# Reading a Nanobody Interface, Mutation by Mutation

The surface covered by this binder was mostly nonpolar, with loops around it that offered backbone groups for hydrogen bonding and a few acidic side chains. It belongs to a DUF1877 family protein from Verrucomicrobiaceae, and the sequence shown may be only one domain of it. The binder was a nanobody, a single antibody domain that reaches its target mainly through three loops, CDR1, CDR2 and CDR3.

Target sequence: MLFPEDDTEFEAGRYLDIDKSWQIIHFLLTGDALDGDEPLCNAVMGGTEIGDVEVVYGPARFLLPEQVVEVATALTSISEDELWNRFDIEAARKAEIYPQGWTGSETDRSYVLNHFKCLKTYFVDAANAQEPVILYLS

Starting binder sequence: QVQLVESGGGLVQAGGSLRLSCVVSGSGLRLYVMGWYRQAPGKQRELVAAILSDGKTNYVDSVKGRFTISKDNAKKTVYLQMNSLKPEDTADYFCNLIDVDRRGRTVWGQGTQVTVSS

In silico complex, binder last:
């Protein structure tokens, strides 16, 4: 939302919602349900927690522009096929990846990879603009 | 609505110091990120330092050890203490607020000019 009645200096924020794909994408990127190594752990979760008050599914998180660049670079090095080749139905079940029930079907593949493409574009655009990123799960 | 007003810019010699202030007006802020950005002529605006609503601070490498971001909740003010200033720090400095509770909606101040002479 812009604040036009105060001044023309307001800018609209960059926003992306990847829906229920957040944990499977995180898992495919890092091999971990919640943690993982930088920079890829910072694509969906990670970063610096903002306060100790949860926004539904945990605290919001902050990424510096330099962290955003590192994430964008790492994401662009991974093709959709490479990401999906990491899918392992038994590993996803064992790790209880939200919302559970991932089967590796073509429906699952399309859903996950469409959001992955959006996530990659989001980070590349933010990196090019030298913007920080706020991550949260609602 | 939230509004931001910067002050404290000016002309200073290299090696000198300035303290920028950003006064926040409005209500309803709980989870937010405030930051100082700068923009030199012909360049992209870049983050310099950020302070989270819980007080955690973050700095870009080019200013670490020289700049300090802080806040005074009672005065609703965020500060940028700039020490050991260099000519390359010359820019318009902008205060920014990102409202986490409102999907990262962003408010900008009007800016305050800092000029560092050699």
């Amino acid at each position: 939302m812009l604040f036009p009645e105060d001044d023309t200096e307001f800018e609209a924020g960059r926003y992306l919602d990847i829906d229920k794909s957040w944990q499977i994408i995180h898992f495919l990127l890092t091999g971990d349900a919640l943690d993982g190594d930088e920079p890829l752990c910072n694509a969906v979760m990670g970063g610096t927690e903002i306060g100790d008050v949860e926004v539904v599914y945990g605290p919001a998180r902050f990424l510096l522009p330099e962290q955003v660049v590192e994430v964008a670079t790492a994401l662009t090095s991974i093709s959709e096929d490479e990401l999906w080749n990491r899918f392992d139905i038994e590993a996803a079940r064992k790790a209880e990846i939200y919302p559970q029930g991932w089967t590796g079907s073509e429906t699952d593949r399309s859903y996950v990879l469409n959001h992955f493409k959006c996530l990659k574009t989001y980070f590349v655009d933010a990196a090019n603009a030298q913007e920080p990123v706020i991550l949260y799960l609602s | 609505q939230v509004q931001l007003v910067e002050s404290g810019g000016g002309l200073v010699q290299a090696g000198g110091s300035l303290r920028l202030s950003c006064v926040v007006s409005g209500s309803g802020l709980r989870l937010y990120v405030m930051g100082w950005y700068r923009q030199a002529p012909g360049k992209q605006r870049e983050l310099v330092a950020a302070i989270l609503s819980d007080g955690k601070t973050n700095y870009v490498d080019s200013v670490k050890g020289r700049f300090t971001i802080s806040k005074d909740n009672a005065k609703k003010t965020v500060y940028l203490q700039m020490n050991s200033l260099k000519p390359e720090d010359t820019a318009d400095y902008f205060c920014n607020l990102i409202d986490v509770d409102r999907r990262g909606r962003t408010v900008w101040g009007q800016g305050t000019q800092v000029t560092v002479s050699s």

Residues were numbered sequentially along each chain as shown, not by an antibody scheme. The structures and the binding effects described here all came from computation; nothing was measured.

In the starting model, the target's Phe62 was the centre of the contact. The binder's Val33 (CDR1) and Ala50, Leu52 and Asn58 (CDR2) all lay against it. The side chains of the binder's Asp54 and Lys56 formed hydrogen bonds to the target's backbone at Gly51 and Glu49. From CDR3, Ile98 met the target's Ile134 and Arg103 met its Tyr15. In the framework, Gln44 bonded to the backbone of the target's Asn128, while Asp61 sat near the target's Glu66, a pairing of like charges.

Each variant below was compared with the reference, meaning the best design up to that point.

## CDR2: positions 53 and 58

One would expect the p.Ser53Gly variant, compared with the reference, to bind the target more weakly. Ser53, in CDR2, had made only slight contact with the target's Ile50. Glycine at this position could not be placed reliably in the model. Glycine has no side chain and loosens the backbone, so a less settled loop may explain the result. The reference stayed as it was.

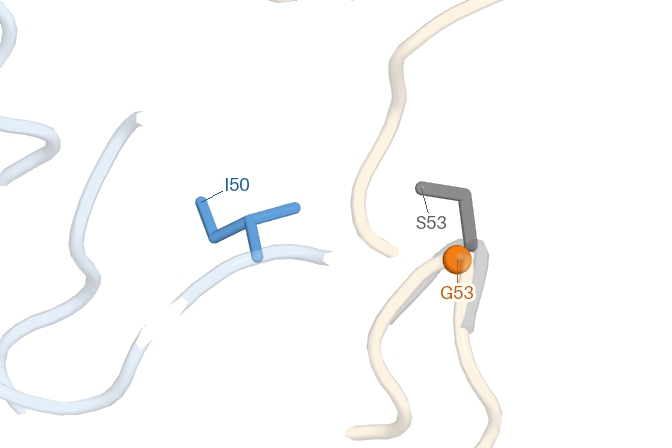
Close-up of p.Ser53Gly beside the target's Ile50, with the old side chain gray, the new one orange and the target's residues blue. In every panel, a dashed line is a polar contact in that particular model; the discussion ignores those that don't recur across predictions.

Tagged p.Asn58Val, the binder was now predicted to bind the target more readily. Asn58, near the end of CDR2, had rested against the target's Phe62 and Leu64, and Val58 touched the same two residues. Elsewhere, the binder's Leu31 gained contact with the target's Ile50. A likely reason is polarity: valine is nonpolar, like its two neighbours, whereas asparagine is not. This variant became the new reference.

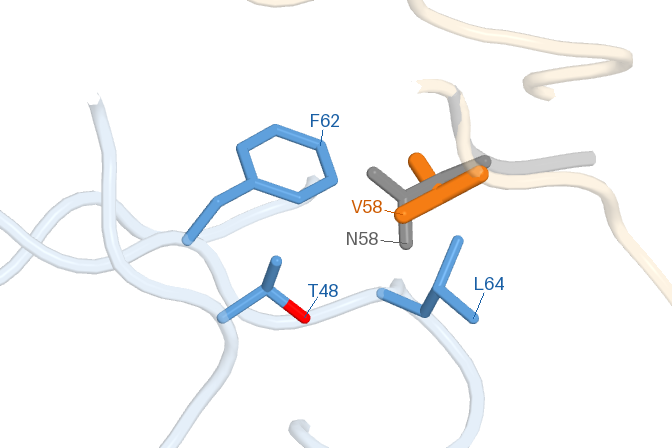
Close-up of p.Asn58Val with the target's Thr48, Phe62 and Leu64.

## CDR3: positions 97 to 107

Binder with p.Leu97Phe/p.Val107Ile: a weaker predicted hit than the reference. Both positions are in CDR3. Leu97 had brushed the target's Phe10, and Phe97 kept no lasting contact. Ile107 held the same neighbours as Val107, the target's Glu9 and Phe10. Around them, Leu31 lost the target's Ile50, although Val60 and Asp61 gained contacts with its Glu66. The bulkier ring at 97 may have been hard to fit, but the two mutations were not separated. The reference was kept.

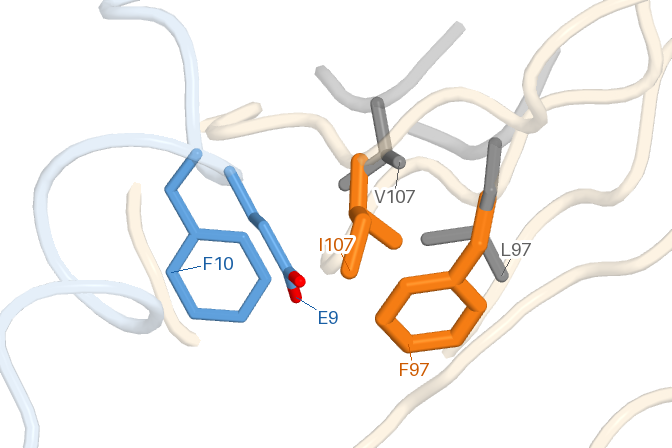
Close-up of p.Leu97Phe/p.Val107Ile with the target's Glu9 and Phe10.

One would expect the p.Thr106Asn variant to bind the target about as tightly as the reference. Position 106, late in CDR3, bonded backbone to backbone with the target's Glu11, and that bond survived the mutation. Leu47 also gained contact with the target's Phe62. Since the bond did not involve the side chain, exchanging one small polar group for another probably mattered little. The mutation was not carried forward here.

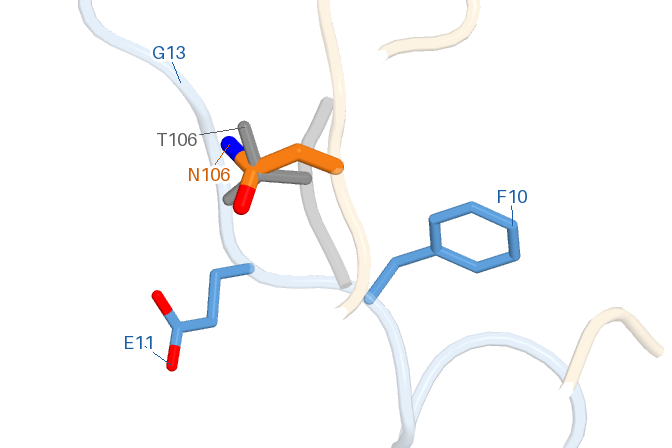
Close-up of p.Thr106Asn with the target's Phe10, Glu11 and Gly13.

Tagged p.Asp99Tyr/p.Val100Leu, the binder was predicted to bind the target far less readily. In the reference, Asp99 touched the target's Phe10 lightly and Val100 sat against its Ile134, both from the middle of CDR3. After the mutations, neither residue had a position the model could support. Tyrosine is much larger than aspartate and may have upset this stretch, though the pair leaves each mutation's share unknown. The reference did not change.

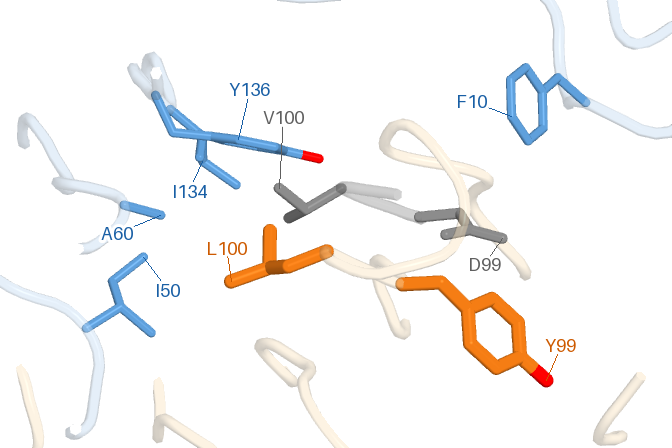
Close-up of p.Asp99Tyr/p.Val100Leu with the target's Phe10, Ile50, Ala60, Ile134 and Tyr136.

Binder with p.Arg105Ser/p.Thr106Asn: a stronger predicted hit than the reference. Ser105 still lay against the target's Phe10, as Arg105 had, and position 106 kept its backbone bond to Glu11. The binder's Tyr37 lost contact with the target's Pro132. Because p.Thr106Asn alone had made no real difference on this same reference, the gain most plausibly came from position 105. There, a small uncharged residue may suit the nonpolar Phe10 better than a long charged one. Both mutations were carried into the new reference.

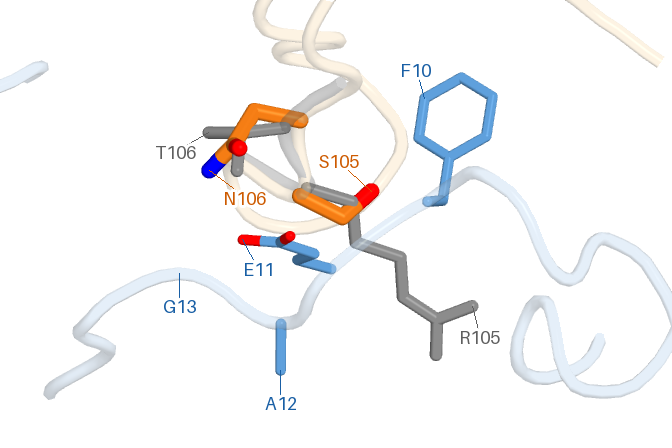
Close-up of p.Arg105Ser/p.Thr106Asn with the target's Phe10, Glu11, Ala12 and Gly13.

One would expect the p.Val100Leu/p.Ser105Asn variant to bind the target more weakly than the reference. Leu100 kept the target's Ile134 and added its Ile50, but Asn105 lost the steady contact that Ser105 had made with Phe10. The whole binder also shifted on the surface, and Val2 and Arg103 gave up their contacts with the target's Phe10 and Tyr15. The extra reach of leucine apparently did not offset these losses. The reference remained in place.

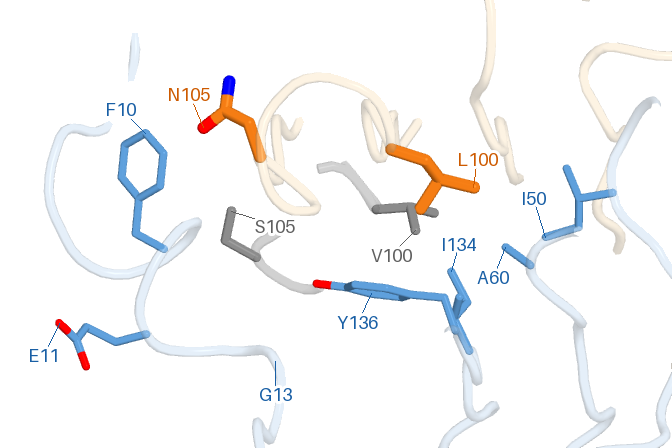
Close-up of p.Val100Leu/p.Ser105Asn with the target's Phe10, Glu11, Gly13, Ile50, Ala60, Ile134 and Tyr136.

## Across the three loops: positions 31, 33, 53, 97, 101 and 105

Tagged p.Ser53Pro, the binder was predicted to bind the target far less readily. Pro53 actually made fuller contact with the target's Ile50 than Ser53 had. Its neighbours in CDR2 fared differently: Ala50 came away from the target's Phe62, and Asp54 and Lys56 lost their hydrogen bonds to the backbone of Gly51 and Glu49. Proline's rigid ring restricts the backbone, which may have pulled the loop out of shape. The mutation was dropped.

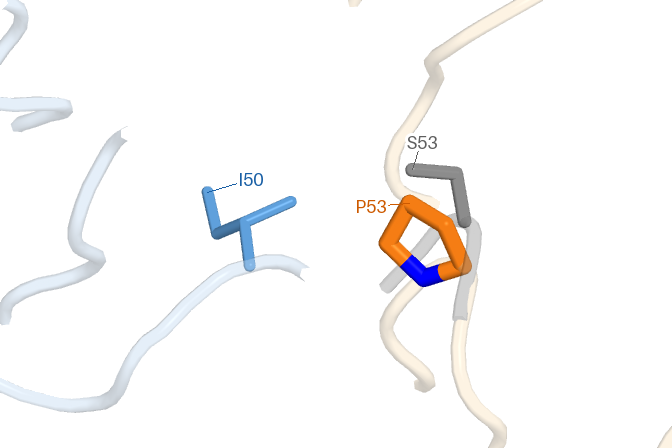
Close-up of p.Ser53Pro with the target's Ile50.

Binder with p.Val33Ile/p.Leu97Pro: a far weaker predicted hit than the reference. Ile33, in CDR1, stayed against the target's Phe62 just as Val33 had. Pro97 lost the contact that Leu97 had made with the target's Phe10. The binder shifted, and Gln44 lost its hydrogen bond to the backbone of Asn128, while Ser53 gained one to the target's Asp52. Proline's rigidity could again be involved, but the two mutations were tried only together. The reference was unchanged.

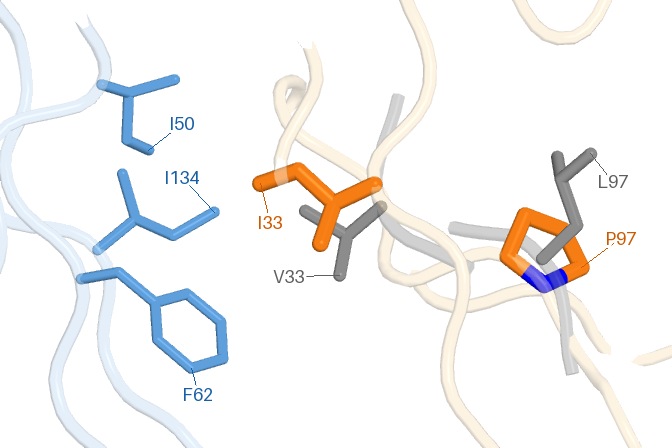
Close-up of p.Val33Ile/p.Leu97Pro, the old binder laid onto the new pose, with the target's Ile50, Phe62 and Ile134.

One would expect the p.Leu31Phe/p.Ser105Asp variant to bind the target more weakly than the reference. In CDR1, Leu31 had rested on the target's Ile50, whereas Phe31 moved to its Val53. Asp105 stayed on Phe10 and also met the target's Glu11. Val100 lost its contact with Ile134. Bringing a negative aspartate up to a negative glutamate may have been costly, although the change at position 31 could have contributed. The reference carried on.

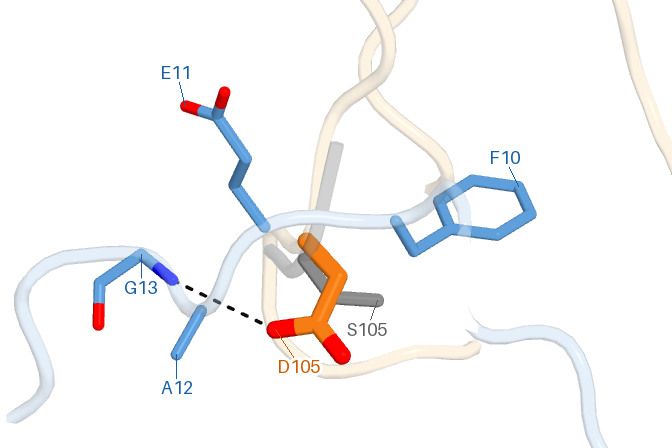
Close-up of p.Ser105Asp with the target's Phe10, Glu11, Ala12 and Gly13.

Tagged p.Ser53Thr/p.Asp101Glu, the binder was predicted to bind the target less readily. Thr53 settled against the target's Ile50 and Val53 and formed a hydrogen bond to its Asp52. Position 101, in CDR3, had no steady contact before or after. Meanwhile, Leu31 left the target's Ile50, and Val33 and Ala50 both left its Phe62. The new contacts at 53 may not have repaid those nonpolar losses. Neither mutation was kept.

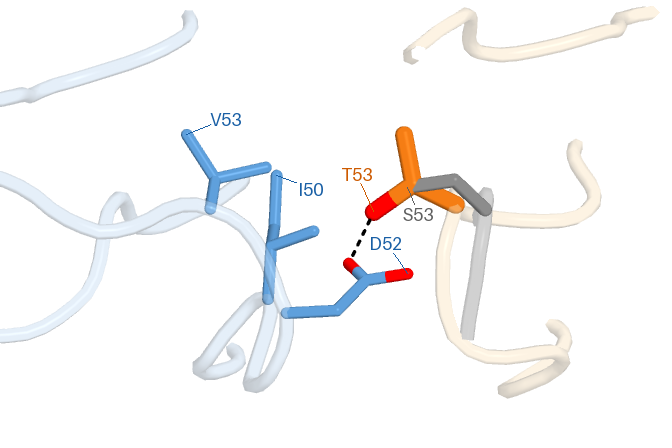
Close-up of p.Ser53Thr with the target's Ile50, Asp52 and Val53.

## CDR2 and late CDR3: positions 50 to 58, 97 and 106

Binder with p.Val58Leu/p.Asn106Phe: a stronger predicted hit than the reference. Leu58 kept the target's Phe62 and Leu64 and added its Thr48. Phe106 kept the backbone bond to Glu11, and its side chain now covered the target's Glu11, Ala12 and Gly13, where Asn106 had offered only the backbone bond. Both new side chains were larger and nonpolar, which may explain the gain, but its division between them is unknown. This variant became the reference.

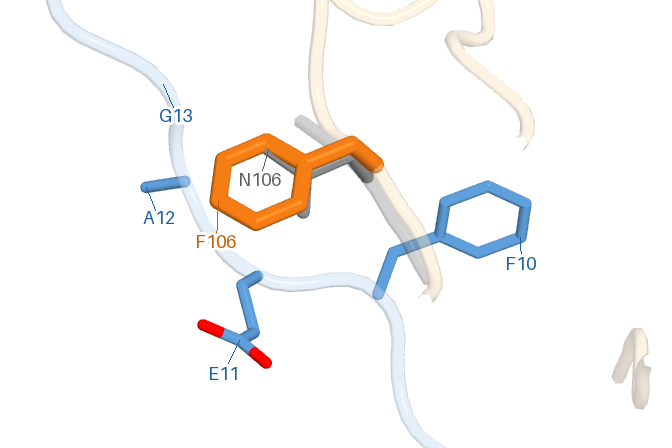
Close-up of p.Asn106Phe with the target's Phe10, Glu11, Ala12 and Gly13.

One would expect the p.Leu52Val variant to bind the target more weakly than the reference. Leu52, in CDR2, had spanned the target's Thr48, Ile50 and Phe62. Val52 made only light contact with Glu49 and Ile50. Val33 and Val100 picked up contacts with Ile50, and Lys56 with Thr48, but the prediction still fell. Valine is shorter than leucine and probably filled this space less well. The reference stood.

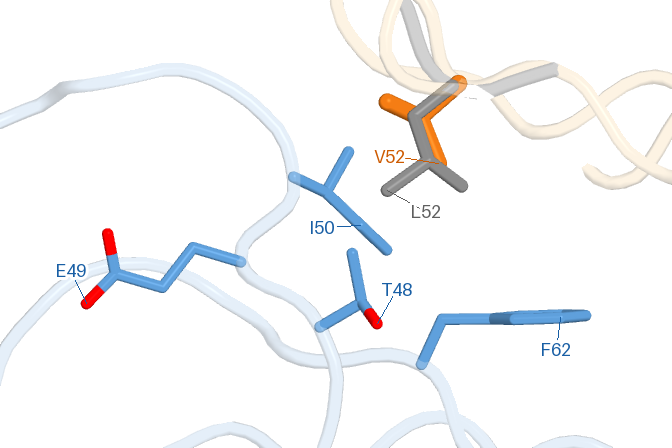
Close-up of p.Leu52Val with the target's Thr48, Glu49, Ile50 and Phe62.

Tagged p.Phe106Glu, the binder was predicted to bind the target less readily. Phe106 had combined the backbone bond to Glu11 with broad contact over Glu11, Ala12 and Gly13. Glu106 lost the bond and kept only a slight touch on Glu11. Val2 and Leu97 also came away from the target's Phe10, and Val100 from its Ile134. Two negative side chains close together would tend to repel, which fits the loss. Phe106 was retained.

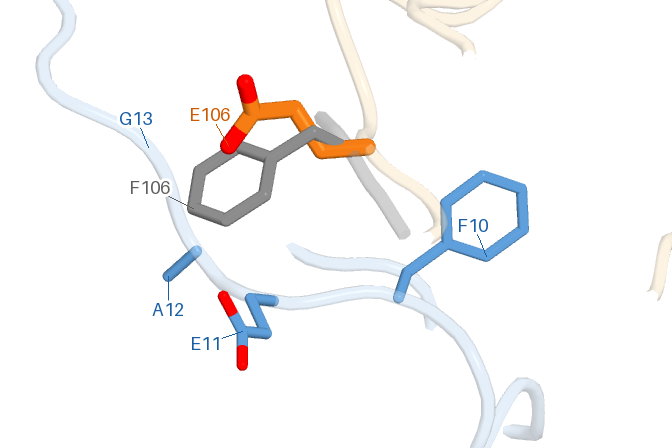
Close-up of p.Phe106Glu with the target's Phe10, Glu11, Ala12 and Gly13.

Binder with p.Leu58Phe/p.Phe106Lys: a far weaker predicted hit than the reference. Phe58 touched the same three target residues as Leu58. Lys106 kept the backbone bond to Glu11 and formed a salt bridge with the target's Glu131, but gave up the side-chain contact with Glu11, Ala12 and Gly13. The salt bridge may not have made up for that lost nonpolar cover, though the share owed to Phe58 is unclear. The reference was kept.

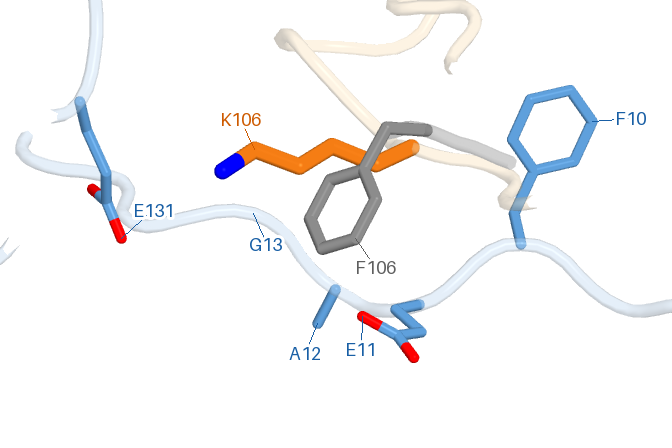
Close-up of p.Phe106Lys with the target's Phe10, Glu11, Ala12, Gly13 and Glu131.

One would expect the p.Ala50Val/p.Ser53Thr variant to bind the target more weakly than the reference. Val50 stayed on the target's Phe62, as Ala50 had. Thr53 again reached Ile50 and Val53 and bonded to the target's Asp52. The losses lay elsewhere: Val33 left Phe62, and Ile98 and Val100 left Ile134. The contacts do not show which mutation was responsible. Neither was carried forward.

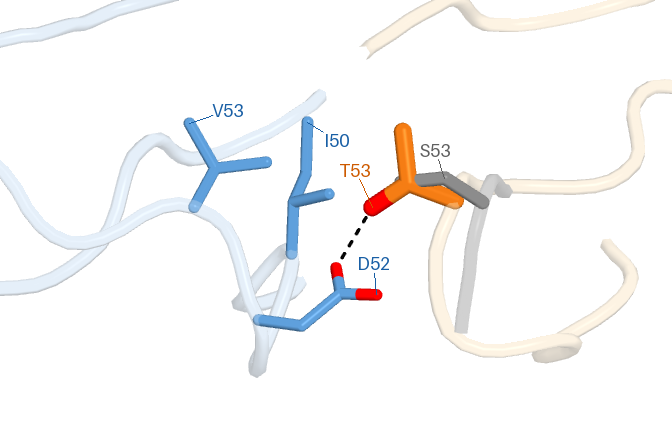
Close-up of p.Ser53Thr with the target's Ile50, Asp52 and Val53.

Tagged p.Leu52Tyr/p.Phe106Lys, the binder was predicted to bind the target far less readily. The contacts of Leu52 with Thr48, Ile50 and Phe62, and those of Phe106 with Glu11, Ala12 and Gly13, were replaced by nothing dependable, since neither new residue could be placed with confidence. Tyrosine may be too large for the space leucine filled, but the pair was not separated. The reference did not move.

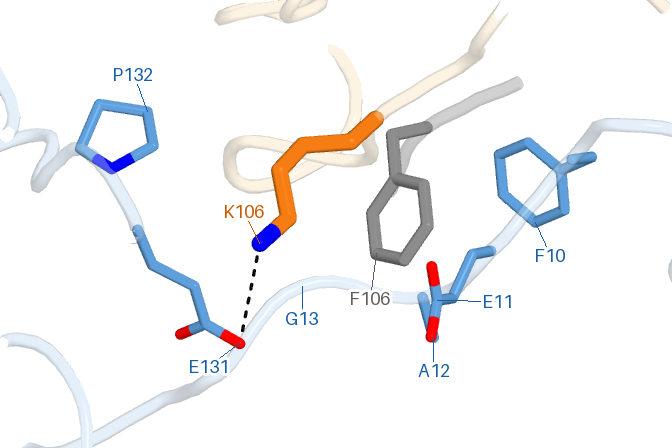
Close-up of p.Phe106Lys with the target's Phe10, Glu11, Ala12, Gly13, Glu131 and Pro132.

Binder with p.Ser53Gly/p.Leu97Phe: a far weaker predicted hit than the reference. Gly53 formed a backbone-to-backbone hydrogen bond with the target's Ile50, and Phe97 stayed against Phe10. Val33 gained Ile50 as well. The one recorded loss was the hydrogen bond from Asp54 to the backbone of Gly51, which may have mattered but hardly seems enough to explain so large a drop. The reference was left unchanged.

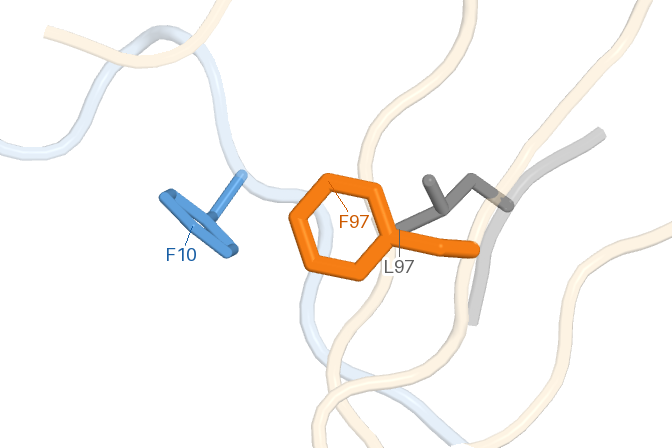
Close-up of p.Leu97Phe with the target's Phe10.

## The finished interface

The best design overall was therefore the one carrying Leu58, Ser105 and Phe106. It differed from the starting binder at those three positions only, and was predicted to bind far better.

Final binder sequence: QVQLVESGGGLVQAGGSLRLSCVVSGSGLRLYVMGWYRQAPGKQRELVAAILSDGKTLYVDSVKGRFTISKDNAKKTVYLQMNSLKPEDTADYFCNLIDVDRRGSFVWGQGTQVTVSS

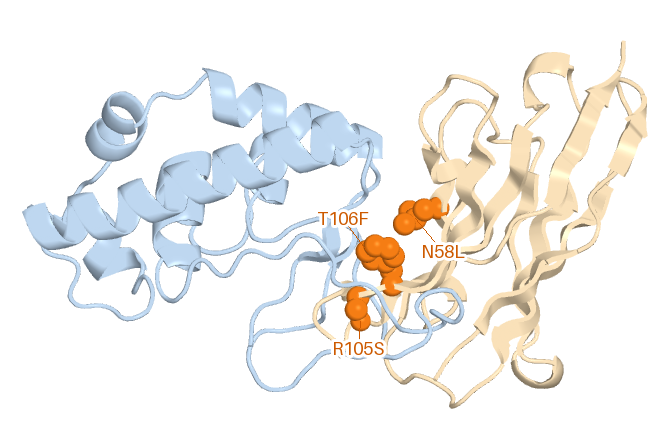
The whole final complex, with the target pale blue, the binder pale orange, and the side chains that differ from the start shown as orange spheres.

## What this target wants from a binder

The predictions favored a nonpolar patch in CDR2 facing the target's Phe62. Position 52 wanted leucine: valine alone was worse, and tyrosine did badly in a pair. Position 58 wanted a nonpolar side chain. Valine improved on asparagine by itself, and leucine was part of a further gain, while phenylalanine appeared only in a poor pair.

Late CDR3 formed the second patch. At position 106, phenylalanine covered the target's Glu11, Ala12 and Gly13, and came in with a gain shared with Leu58. Charge there looked unwise: glutamate was worse alone, and lysine featured in two much weaker pairs. Position 105, beside the target's Phe10, seemed to favor small, uncharged serine over arginine; asparagine and aspartate both appeared in weaker pairs.

Position 53 was best left as serine. Glycine was worse alone and proline far worse, while threonine was in two weaker pairs despite its added contacts. The neighbouring hydrogen bonds from Asp54 and Lys56 to the target's backbone also seemed worth protecting, although neither residue was itself mutated. Leu97 likewise looked best unchanged, since phenylalanine and proline there appeared only in weaker pairs.

The broader lesson is that new contacts at a mutated residue did not guarantee a better prediction. What mattered as well was whether the rest of the interface held its place.